Student: The target is the flagellar assembly protein H domain protein from Streptococcus, possibly just one domain of it, and the design is an 84-residue minibinder.

Target sequence: MEFFGNKPFTQQPERAISQTDQLLDYKSWSEEDRKMFSQLRMREEQALLAQDYALEQAEEKGLERGRAEGLERGRAEGIEQGIEQGLERGLERGRAEGIEKGREEGLKVGLVNLVRQGLLPSEVASQQLGMTVSEFEELL

Starting binder: SNPELARALQAIAIELVTILTKLMKADITDEEVIEGIDEAVDIAKEKARAAVEEYVDDPDEAEAIYEDSARKLDIIGENFKAAL

Here is the predicted structure of the unmutated complex.
């Protein structure tokens, strides 16, 4: 049935209220229009699902990278901490006996040699030996 | 001549000397001291490489500076071993 208030059905969908009023705008659509709308909805849903997957992959990669960086930093810190712990244990036991084994004299010689070679300042060497810079420089 | 790099490399050398001094005072065997020196020198070299890479863009210049620094760190280690 042609209705004069209905312009081409795709141009002004809200205008007409007639015996087809029970067939509101959705029911007045052609089967092709309803199918097309359903397909657009499906494509939109598929696009949203693809976006969700991409975000999950980006999050997983970010977590994996953060874990790898944390493991590398932890390895470097663990090596440094292991050296410090070994040195601390040795220092606790070795001060009196190291002096007995001549290590104090060897340390003086080693530090004097490094200063003479220009590899270490006298101020640092004297501090390592627990003496004044003047006292250390007498050994040079 | 990069003064920030020079200071960083000097700080690494001083840190190494501090560690090796503590090893010499430790109540451990000479063999354990030698192993500790080798490990400490290796770690100091890793720090030196990182410092050079941070400050020097030219890879040939970076390698030359690193090799000079590594040689000096080896000399420090060998002086402490010789003192045993």
């Amino acid at each position: 049935m042609e209705f004069f208030g209905n312009k081409p059905f795709t141009q002004q969908p809200e205008r007409a209220i007639s015996q087809t009023d029970q067939l509101l705008d959705y029911k007045s659509w052609s089967e092709e229009d309803r199918k097309m709308f359903s397909q657009l909805r499906m494509r939109e849903e598929q696009a949203l699902l693809a976006q969700d997957y991409a975000l999950e992959q980006a999050e997983e990669k970010g977590l994996e990278r953060g874990r790898a960086e944390g493991l590398e930093r932890g390895r470097a810190e663990g090596i440094e901490q292991g050296i410090e712990q070994g040195l601390e244990r040795g220092l606790e036991r070795g001060r009196a006996e190291g002096i007995e084994k001549g290590r104090e004299e060897g340390l003086k010689v080693g530090l004097v040699n490094l200063v003479r070679q220009g590899l270490l300042p006298s101020e640092v060497a004297s501090q390592q030996l627990g003496m004044t810079v003047s006292e250390f420089e007498e050994l040079l | 001549s990069n003064p920030e790099l020079a200071r960083a490399l000097q700080a690494i050398a001083i840190e190494l000397v501090t560690i090796l001094t503590k090893l010499m005072k430790a109540d451990i065997t000479d063999e354990e001291v030698i192993e500790g020196i080798d490990e400490a020198v290796d770690i100091a070299k890793e720090k030196a490489r990182a410092a050079v890479e941070e400050y020097v863009d030219d890879p040939d210049e970076a390698e030359a500076i690193y090799e000079d620094s590594a040689r000096k760190l080896d000399i420090i280690g060998e002086n402490f071993k010789a003192a045993l």

How does the binder sit?

Tutor: The structures and effects on binding are all computed, so treat them as plausible estimates rather than measurements. The binder's first and third helices lie against a mostly helical stretch near the target's C-terminus. On helix 1, Ile14 meets target Val124, Val17 meets target Leu120 and Gln128, and Thr18 and Thr21 hydrogen-bond to that glutamine. Thr21 and Met24 rest against target Leu107.

On helix 3, Lys72 and Ile75 touch target Leu119, Ile76 and Asn79 touch target Leu114, and Phe80 spans target Leu107, Leu111 and Leu114. Ala83 sits over target Gly106. The target's Arg103 forms backbone hydrogen bonds with binder Met24, Ala26 and Ile28, makes a salt bridge with Asp30 and touches Leu84.

Each variant is compared with the parent sequence, the best binder so far.

Student: What does Lys72→Leu do?

Tutor: It is predicted to be deleterious. Lys72 lies against target Leu119, and leucine might seem a natural partner, but the variant cannot be placed reliably on the target, so the cause is unclear.

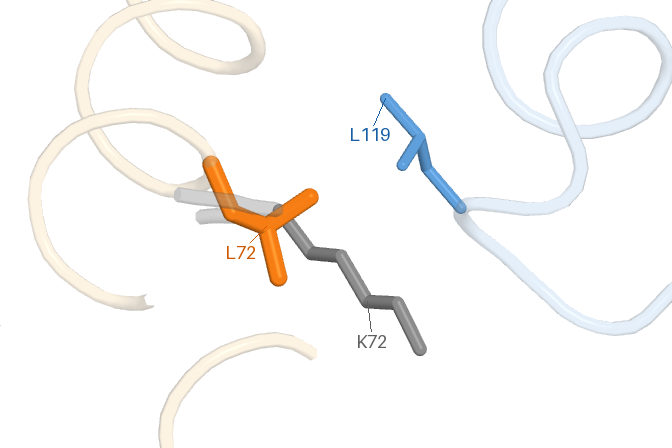
Lys72→Leu beside target Leu119, with the old side chain in gray, the new one in orange and the target's residues in blue. Dashes in these pictures mark polar contacts in a single prediction; a bond that most other predictions lack is treated as absent in the text.

Student: And Lys25→Phe with Glu39→Ala?

Tutor: The pair is expected to reduce affinity. Lys25 on helix 1 only grazes target Leu107 and Gln128, and Glu39 on helix 2 has no stable contact. With no dependable pose, neither change can be singled out.

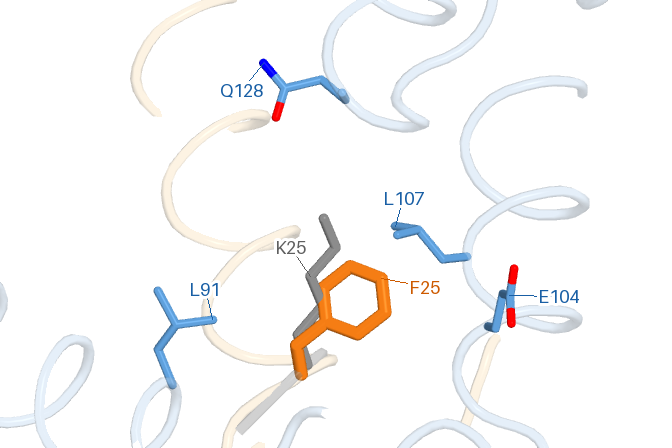
Lys25→Phe laid onto the parent's pose, near target Leu91, Glu104, Leu107 and Gln128.

Student: What about Thr29→Ser?

Tutor: That is predicted to be neutral, so the parent sequence stays. The binder shifts, but either loop residue just brushes target Arg103, suggesting that threonine's methyl group adds little.

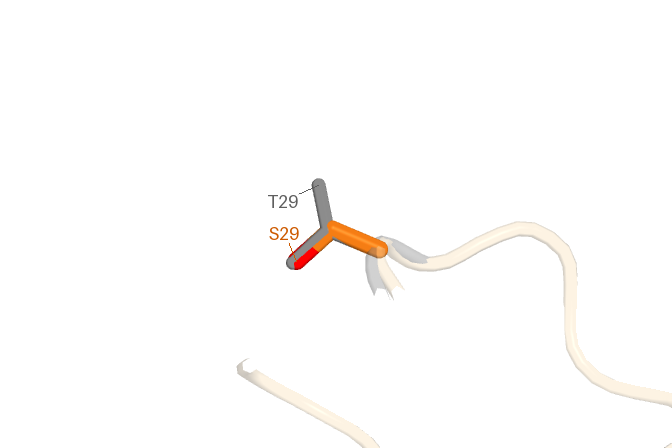
Thr29→Ser, with the old binder laid onto the new pose and no target residue close enough to draw.

Student: How do Asp27→Lys and Asn79→Ser fare?

Tutor: Expected affinity is about the same. Loop residue 27 goes from no lasting contact to grazing target Glu100. Ser79 still touches target Leu114 and hydrogen-bonds to the backbone of target Gly110, but the pose moves and Met24 loses its bond to target Arg103. These effects may cancel.

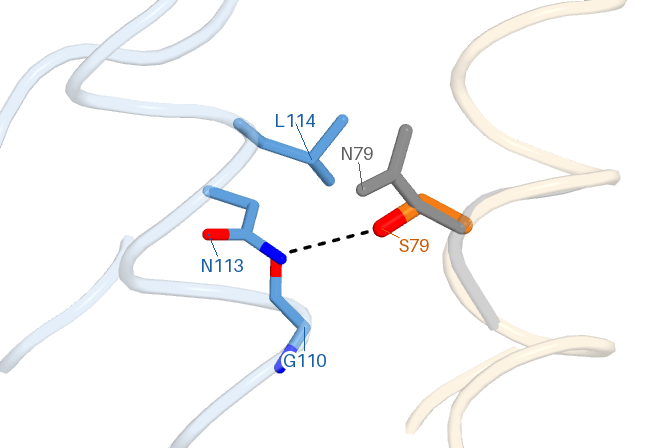
Asn79→Ser near target Gly110, Asn113 and Leu114, with the old binder laid onto the new pose.

Student: And Asp27→Tyr with Lys72→Val?

Tutor: A large predicted loss. Asp27 has no steady partner, whereas Lys72 meets target Leu119, and the variant has no trustworthy pose. Both variants replacing Lys72 suffer, and valine suits helices poorly, but the tyrosine may contribute too.

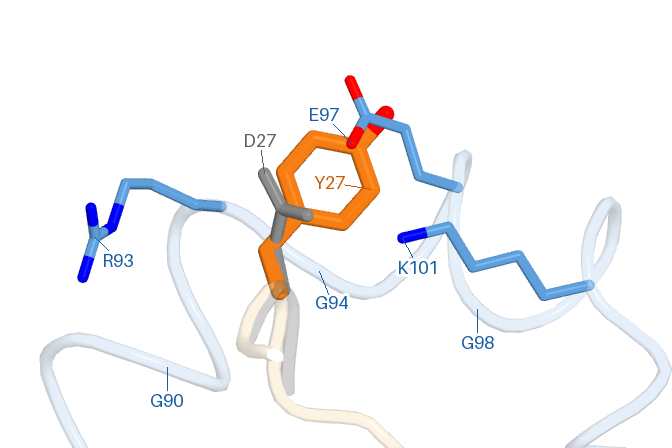
Asp27→Tyr laid onto the parent's pose, near target residues including Arg93, Glu97 and Lys101.

Student: What happens with Ala26→Gly and Ile75→Asn?

Tutor: Together they are predicted to be deleterious, and the binding position becomes uncertain. Glycine may loosen the loop whose backbone holds target Arg103, or asparagine may be too polar to replace isoleucine against target Leu119.

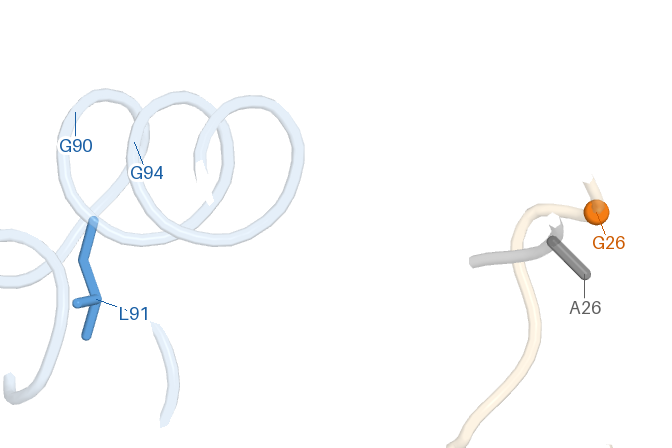
Ala26→Gly with target Gly90, Leu91 and Gly94.

Student: What about Asp27→Lys alone?

Tutor: It is predicted to be neutral. The pose shifts, but neither residue holds a target contact, so the charge here appears to matter little.

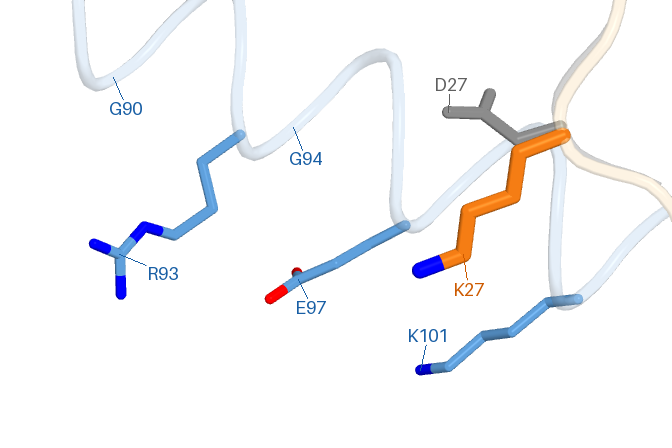
Asp27→Lys near target residues including Arg93, Glu97 and Lys101.

Student: And Met24→Phe?

Tutor: This change is expected to enhance affinity, and it enters the parent sequence. In a shifted pose, Phe24 keeps the backbone bond to target Arg103 and the contact with target Leu107, and now also leans against the arginine. The ring probably offers a broader, more rigid surface to both side chains.

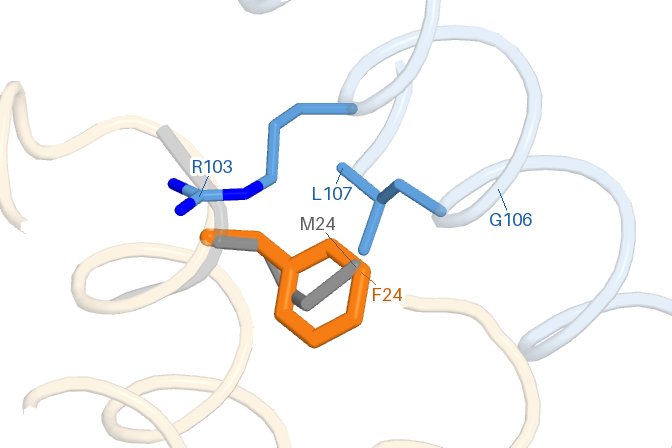
Met24→Phe near target Arg103, Gly106 and Leu107, with the old binder laid onto the new pose.

Student: What do Thr18→Ser and Lys47→Arg do?

Tutor: There is no clear predicted gain or loss, and neither is kept. Thr18's hydrogen bond to target Gln128 fades to a glancing contact, which suggests it is dispensable. Position 47 on helix 2 has no stable partner either way.

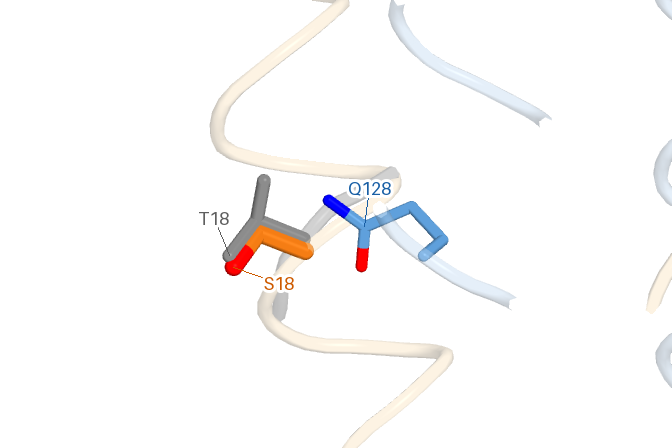
Thr18→Ser beside target Gln128.

Student: And Ala50→Ser?

Tutor: It is predicted to be neutral too. Although the binder moves, neither residue at this helix 2 position engages the target consistently.

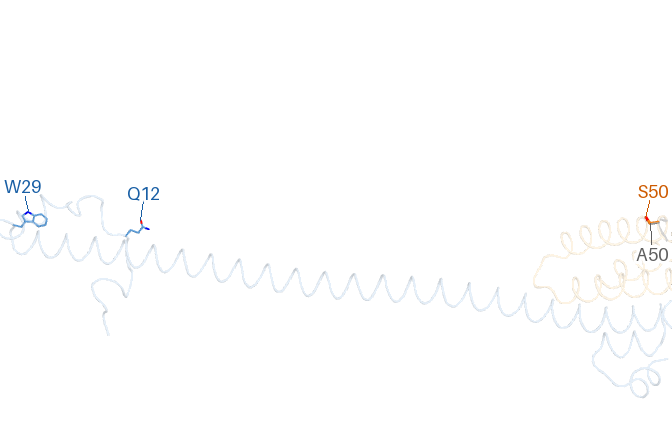
Ala50→Ser with target Gln12 and Trp29.

Student: How about Lys25→Asn with Val33→Trp?

Tutor: They are expected to reduce affinity sharply. In the parent, Lys25 skims target Leu107 and Gln128, and Val33 on helix 2 skims target Arg103. No reliable pose emerges for the variant. Tryptophan might crowd the arginine's site, but both variants replacing Lys25 fare worse, so either change could be responsible.

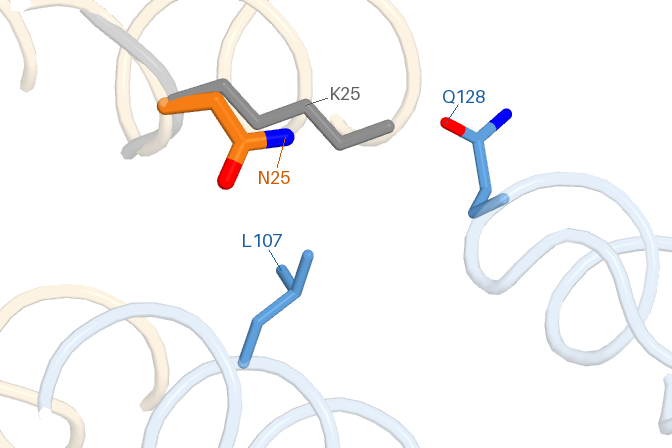
Lys25→Asn laid onto the parent's pose, beside target Leu107 and Gln128.

Student: And Glu53→Tyr with Asn79→Phe?

Tutor: That is a predicted loss. Position 53 on helix 2 remains without a steady contact. Where Asn79 touches target Leu114, Phe79 also reaches target Asn113 and Gln117, but the binder adopts a different pose. The ring may not fit the original arrangement, though its effect is not isolated.

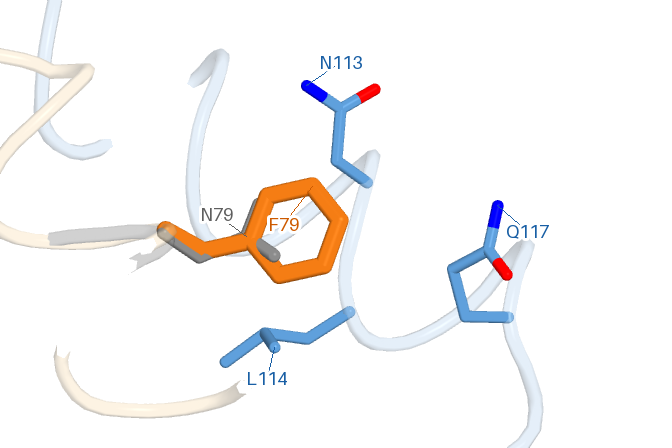
Asn79→Phe near target Asn113, Leu114 and Gln117, with the old binder laid onto the new pose.

Student: What does Ile76→Leu do?

Tutor: It is predicted to be strongly deleterious. Both side chains meet target Leu114, so the contacts alone do not explain it. The pose shifts, hinting that isoleucine's branching matters to how helix 3 seats.

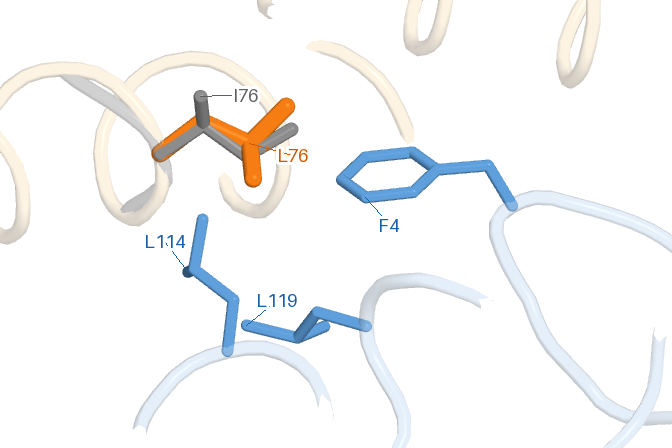
Ile76→Leu near target Phe4, Leu114 and Leu119, with the old binder laid onto the new pose.

Student: And Lys47→Leu?

Tutor: Expected affinity falls steeply. Lysine has no lasting contact, while leucine meets target Arg75, outside the main site, in a shifted pose. Since arginine is tolerated at binder position 47, a hydrophobic residue there may encourage a less favorable placement.

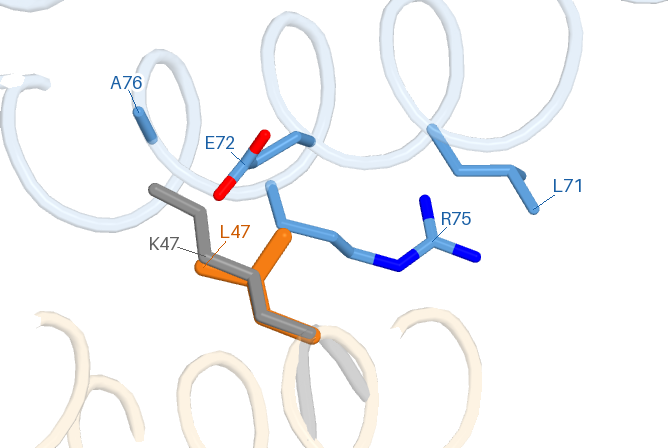
Lys47→Leu near target Leu71, Glu72, Arg75 and Ala76, with the old binder laid onto the new pose.

Student: What about Glu46→Ile with Phe80→Glu?

Tutor: The pair brings a large predicted loss, with no convincing pose. Glu46 on helix 2 has no regular partner, but Phe80 covers target Leu107, Leu111 and Leu114. Burying a charge among leucines is the likelier cause, although the changes are not separated.

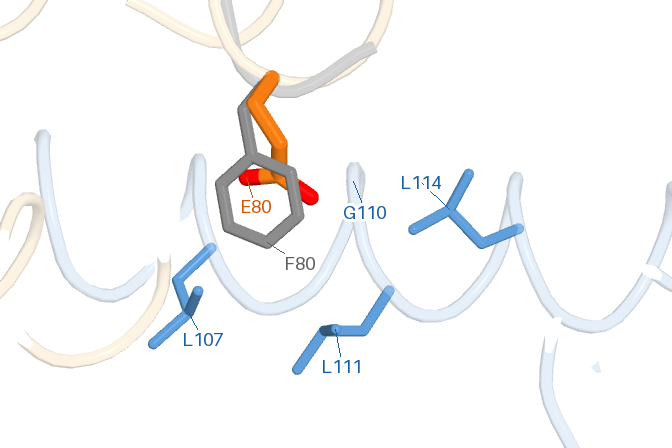
Phe80→Glu laid onto the parent's pose, among target Leu107, Gly110, Leu111 and Leu114.

Student: And Ile19→Lys with Ala83→Gln?

Tutor: This variant is predicted to be beneficial, and both changes join Phe24 in the parent sequence. Gln83 extends alanine's contact with target Gly106 to Val109 and Gly110, where the glycines plausibly leave room for a longer side chain. Binder Asn79 gains a hydrogen bond to the backbone of target Gly110, while Leu84 loses touch with target Arg103. Position 19 on helix 1 has no steady contact before or after, yet may share the credit.

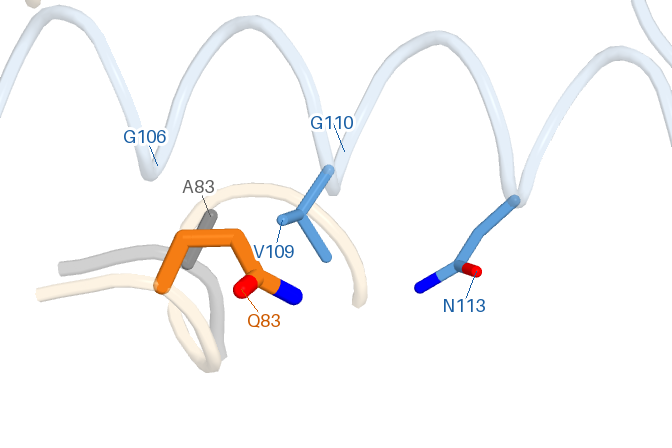
Ala83→Gln beside target Gly106, Val109, Gly110 and Asn113.

Student: How does Leu20→Ile fare?

Tutor: It gives a predicted gain and is carried forward. Neither residue at this helix 1 position holds a target contact, but binder Asn79 and Phe80 now settle against target Gly110. The effect is presumably indirect, through the packing of the binder's own helices.

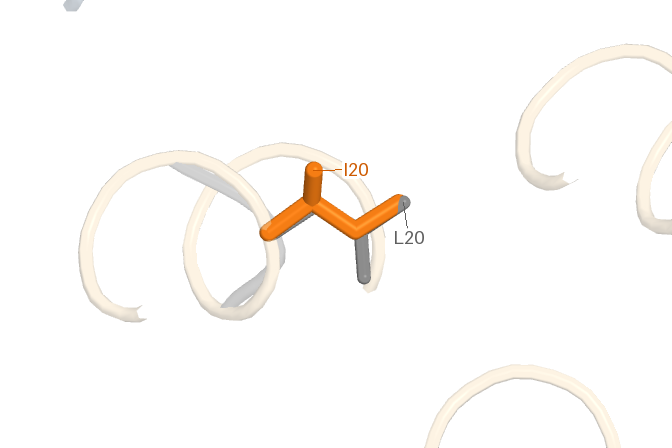
Leu20→Ile, with no target residue close enough to draw.

Student: And Val17→Gln?

Tutor: It is expected to reduce affinity. Like valine, glutamine touches target Leu120, and it also reaches target Leu111 and hydrogen-bonds to target Gln128. Stripping water from an amide beside leucines may cost more than that bond returns.

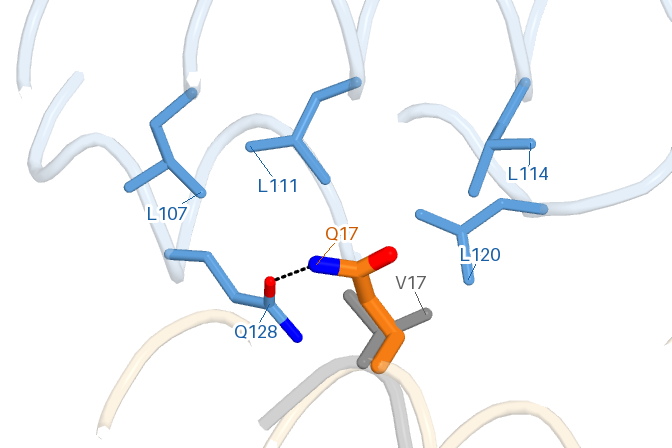
Val17→Gln among target Leu107, Leu111, Leu114, Leu120 and Gln128.

Student: What about Ser69→Thr?

Tutor: That is predicted to be neutral, and the parent sequence stands. Neither side chain at this helix 3 position makes a persistent target contact.

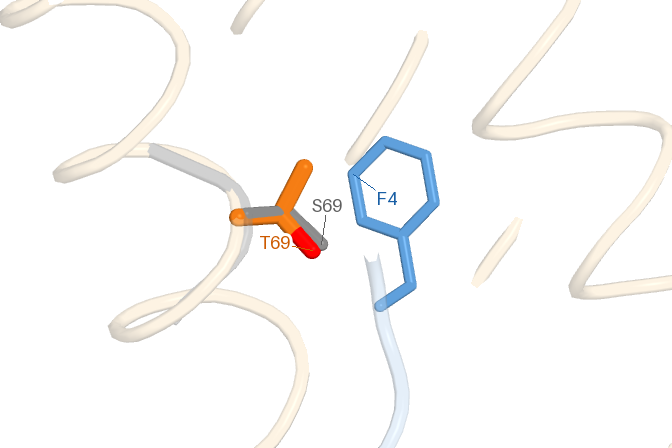
Ser69→Thr near target Phe4, with the old binder laid onto the new pose.

Student: Which design ranks highest overall?

Tutor: The one carrying Ile19→Lys, Leu20→Ile, Met24→Phe and Ala83→Gln. It shows a large predicted gain over the start, and its interface is modelled with confidence.

Its sequence is: SNPELARALQAIAIELVTKITKLFKADITDEEVIEGIDEAVDIAKEKARAAVEEYVDDPDEAEAIYEDSARKLDIIGENFKAQL

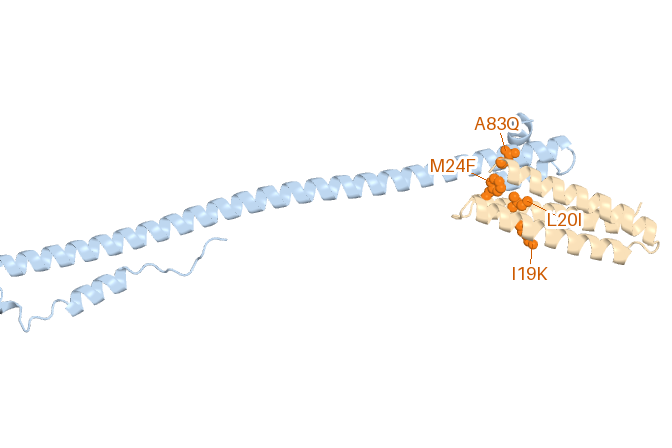
The whole final complex, with the target in pale blue, the binder in pale orange and side chains that differ from the start as orange spheres.

Student: So what does this target want from a binder?

Tutor: The predictions favor closely fitted nonpolar surfaces against the target's leucines: binder Phe80 over Leu107, Leu111 and Leu114, binder Ile76 against Leu114, and binder Ile75 and Lys72 against Leu119. On helix 1, Ile14 and Val17 cover target Val124 and Leu120, while Thr21 offers a hydrogen bond to target Gln128.

Around target Arg103, they favor an aromatic residue at binder position 24, alongside the loop's backbone bonds and acidic Asp30. Along the target's Gly106 to Asn113, the best design uses amides: Gln83, which arrives together with Lys19, and Asn79, which hydrogen-bonds to target Gly110 and Asn113. Ile20 appears to help from behind the interface.

They disfavor glutamine at binder position 17 and leucine at 47, 72 or 76. Less certainly, because the changes come in pairs, they argue against a charge at 80, a polar residue at 75, bulky rings at 33 or 79, and replacing Lys25. Extra contacts alone do not ensure a predicted gain, and even swapping leucine and isoleucine can matter in either direction.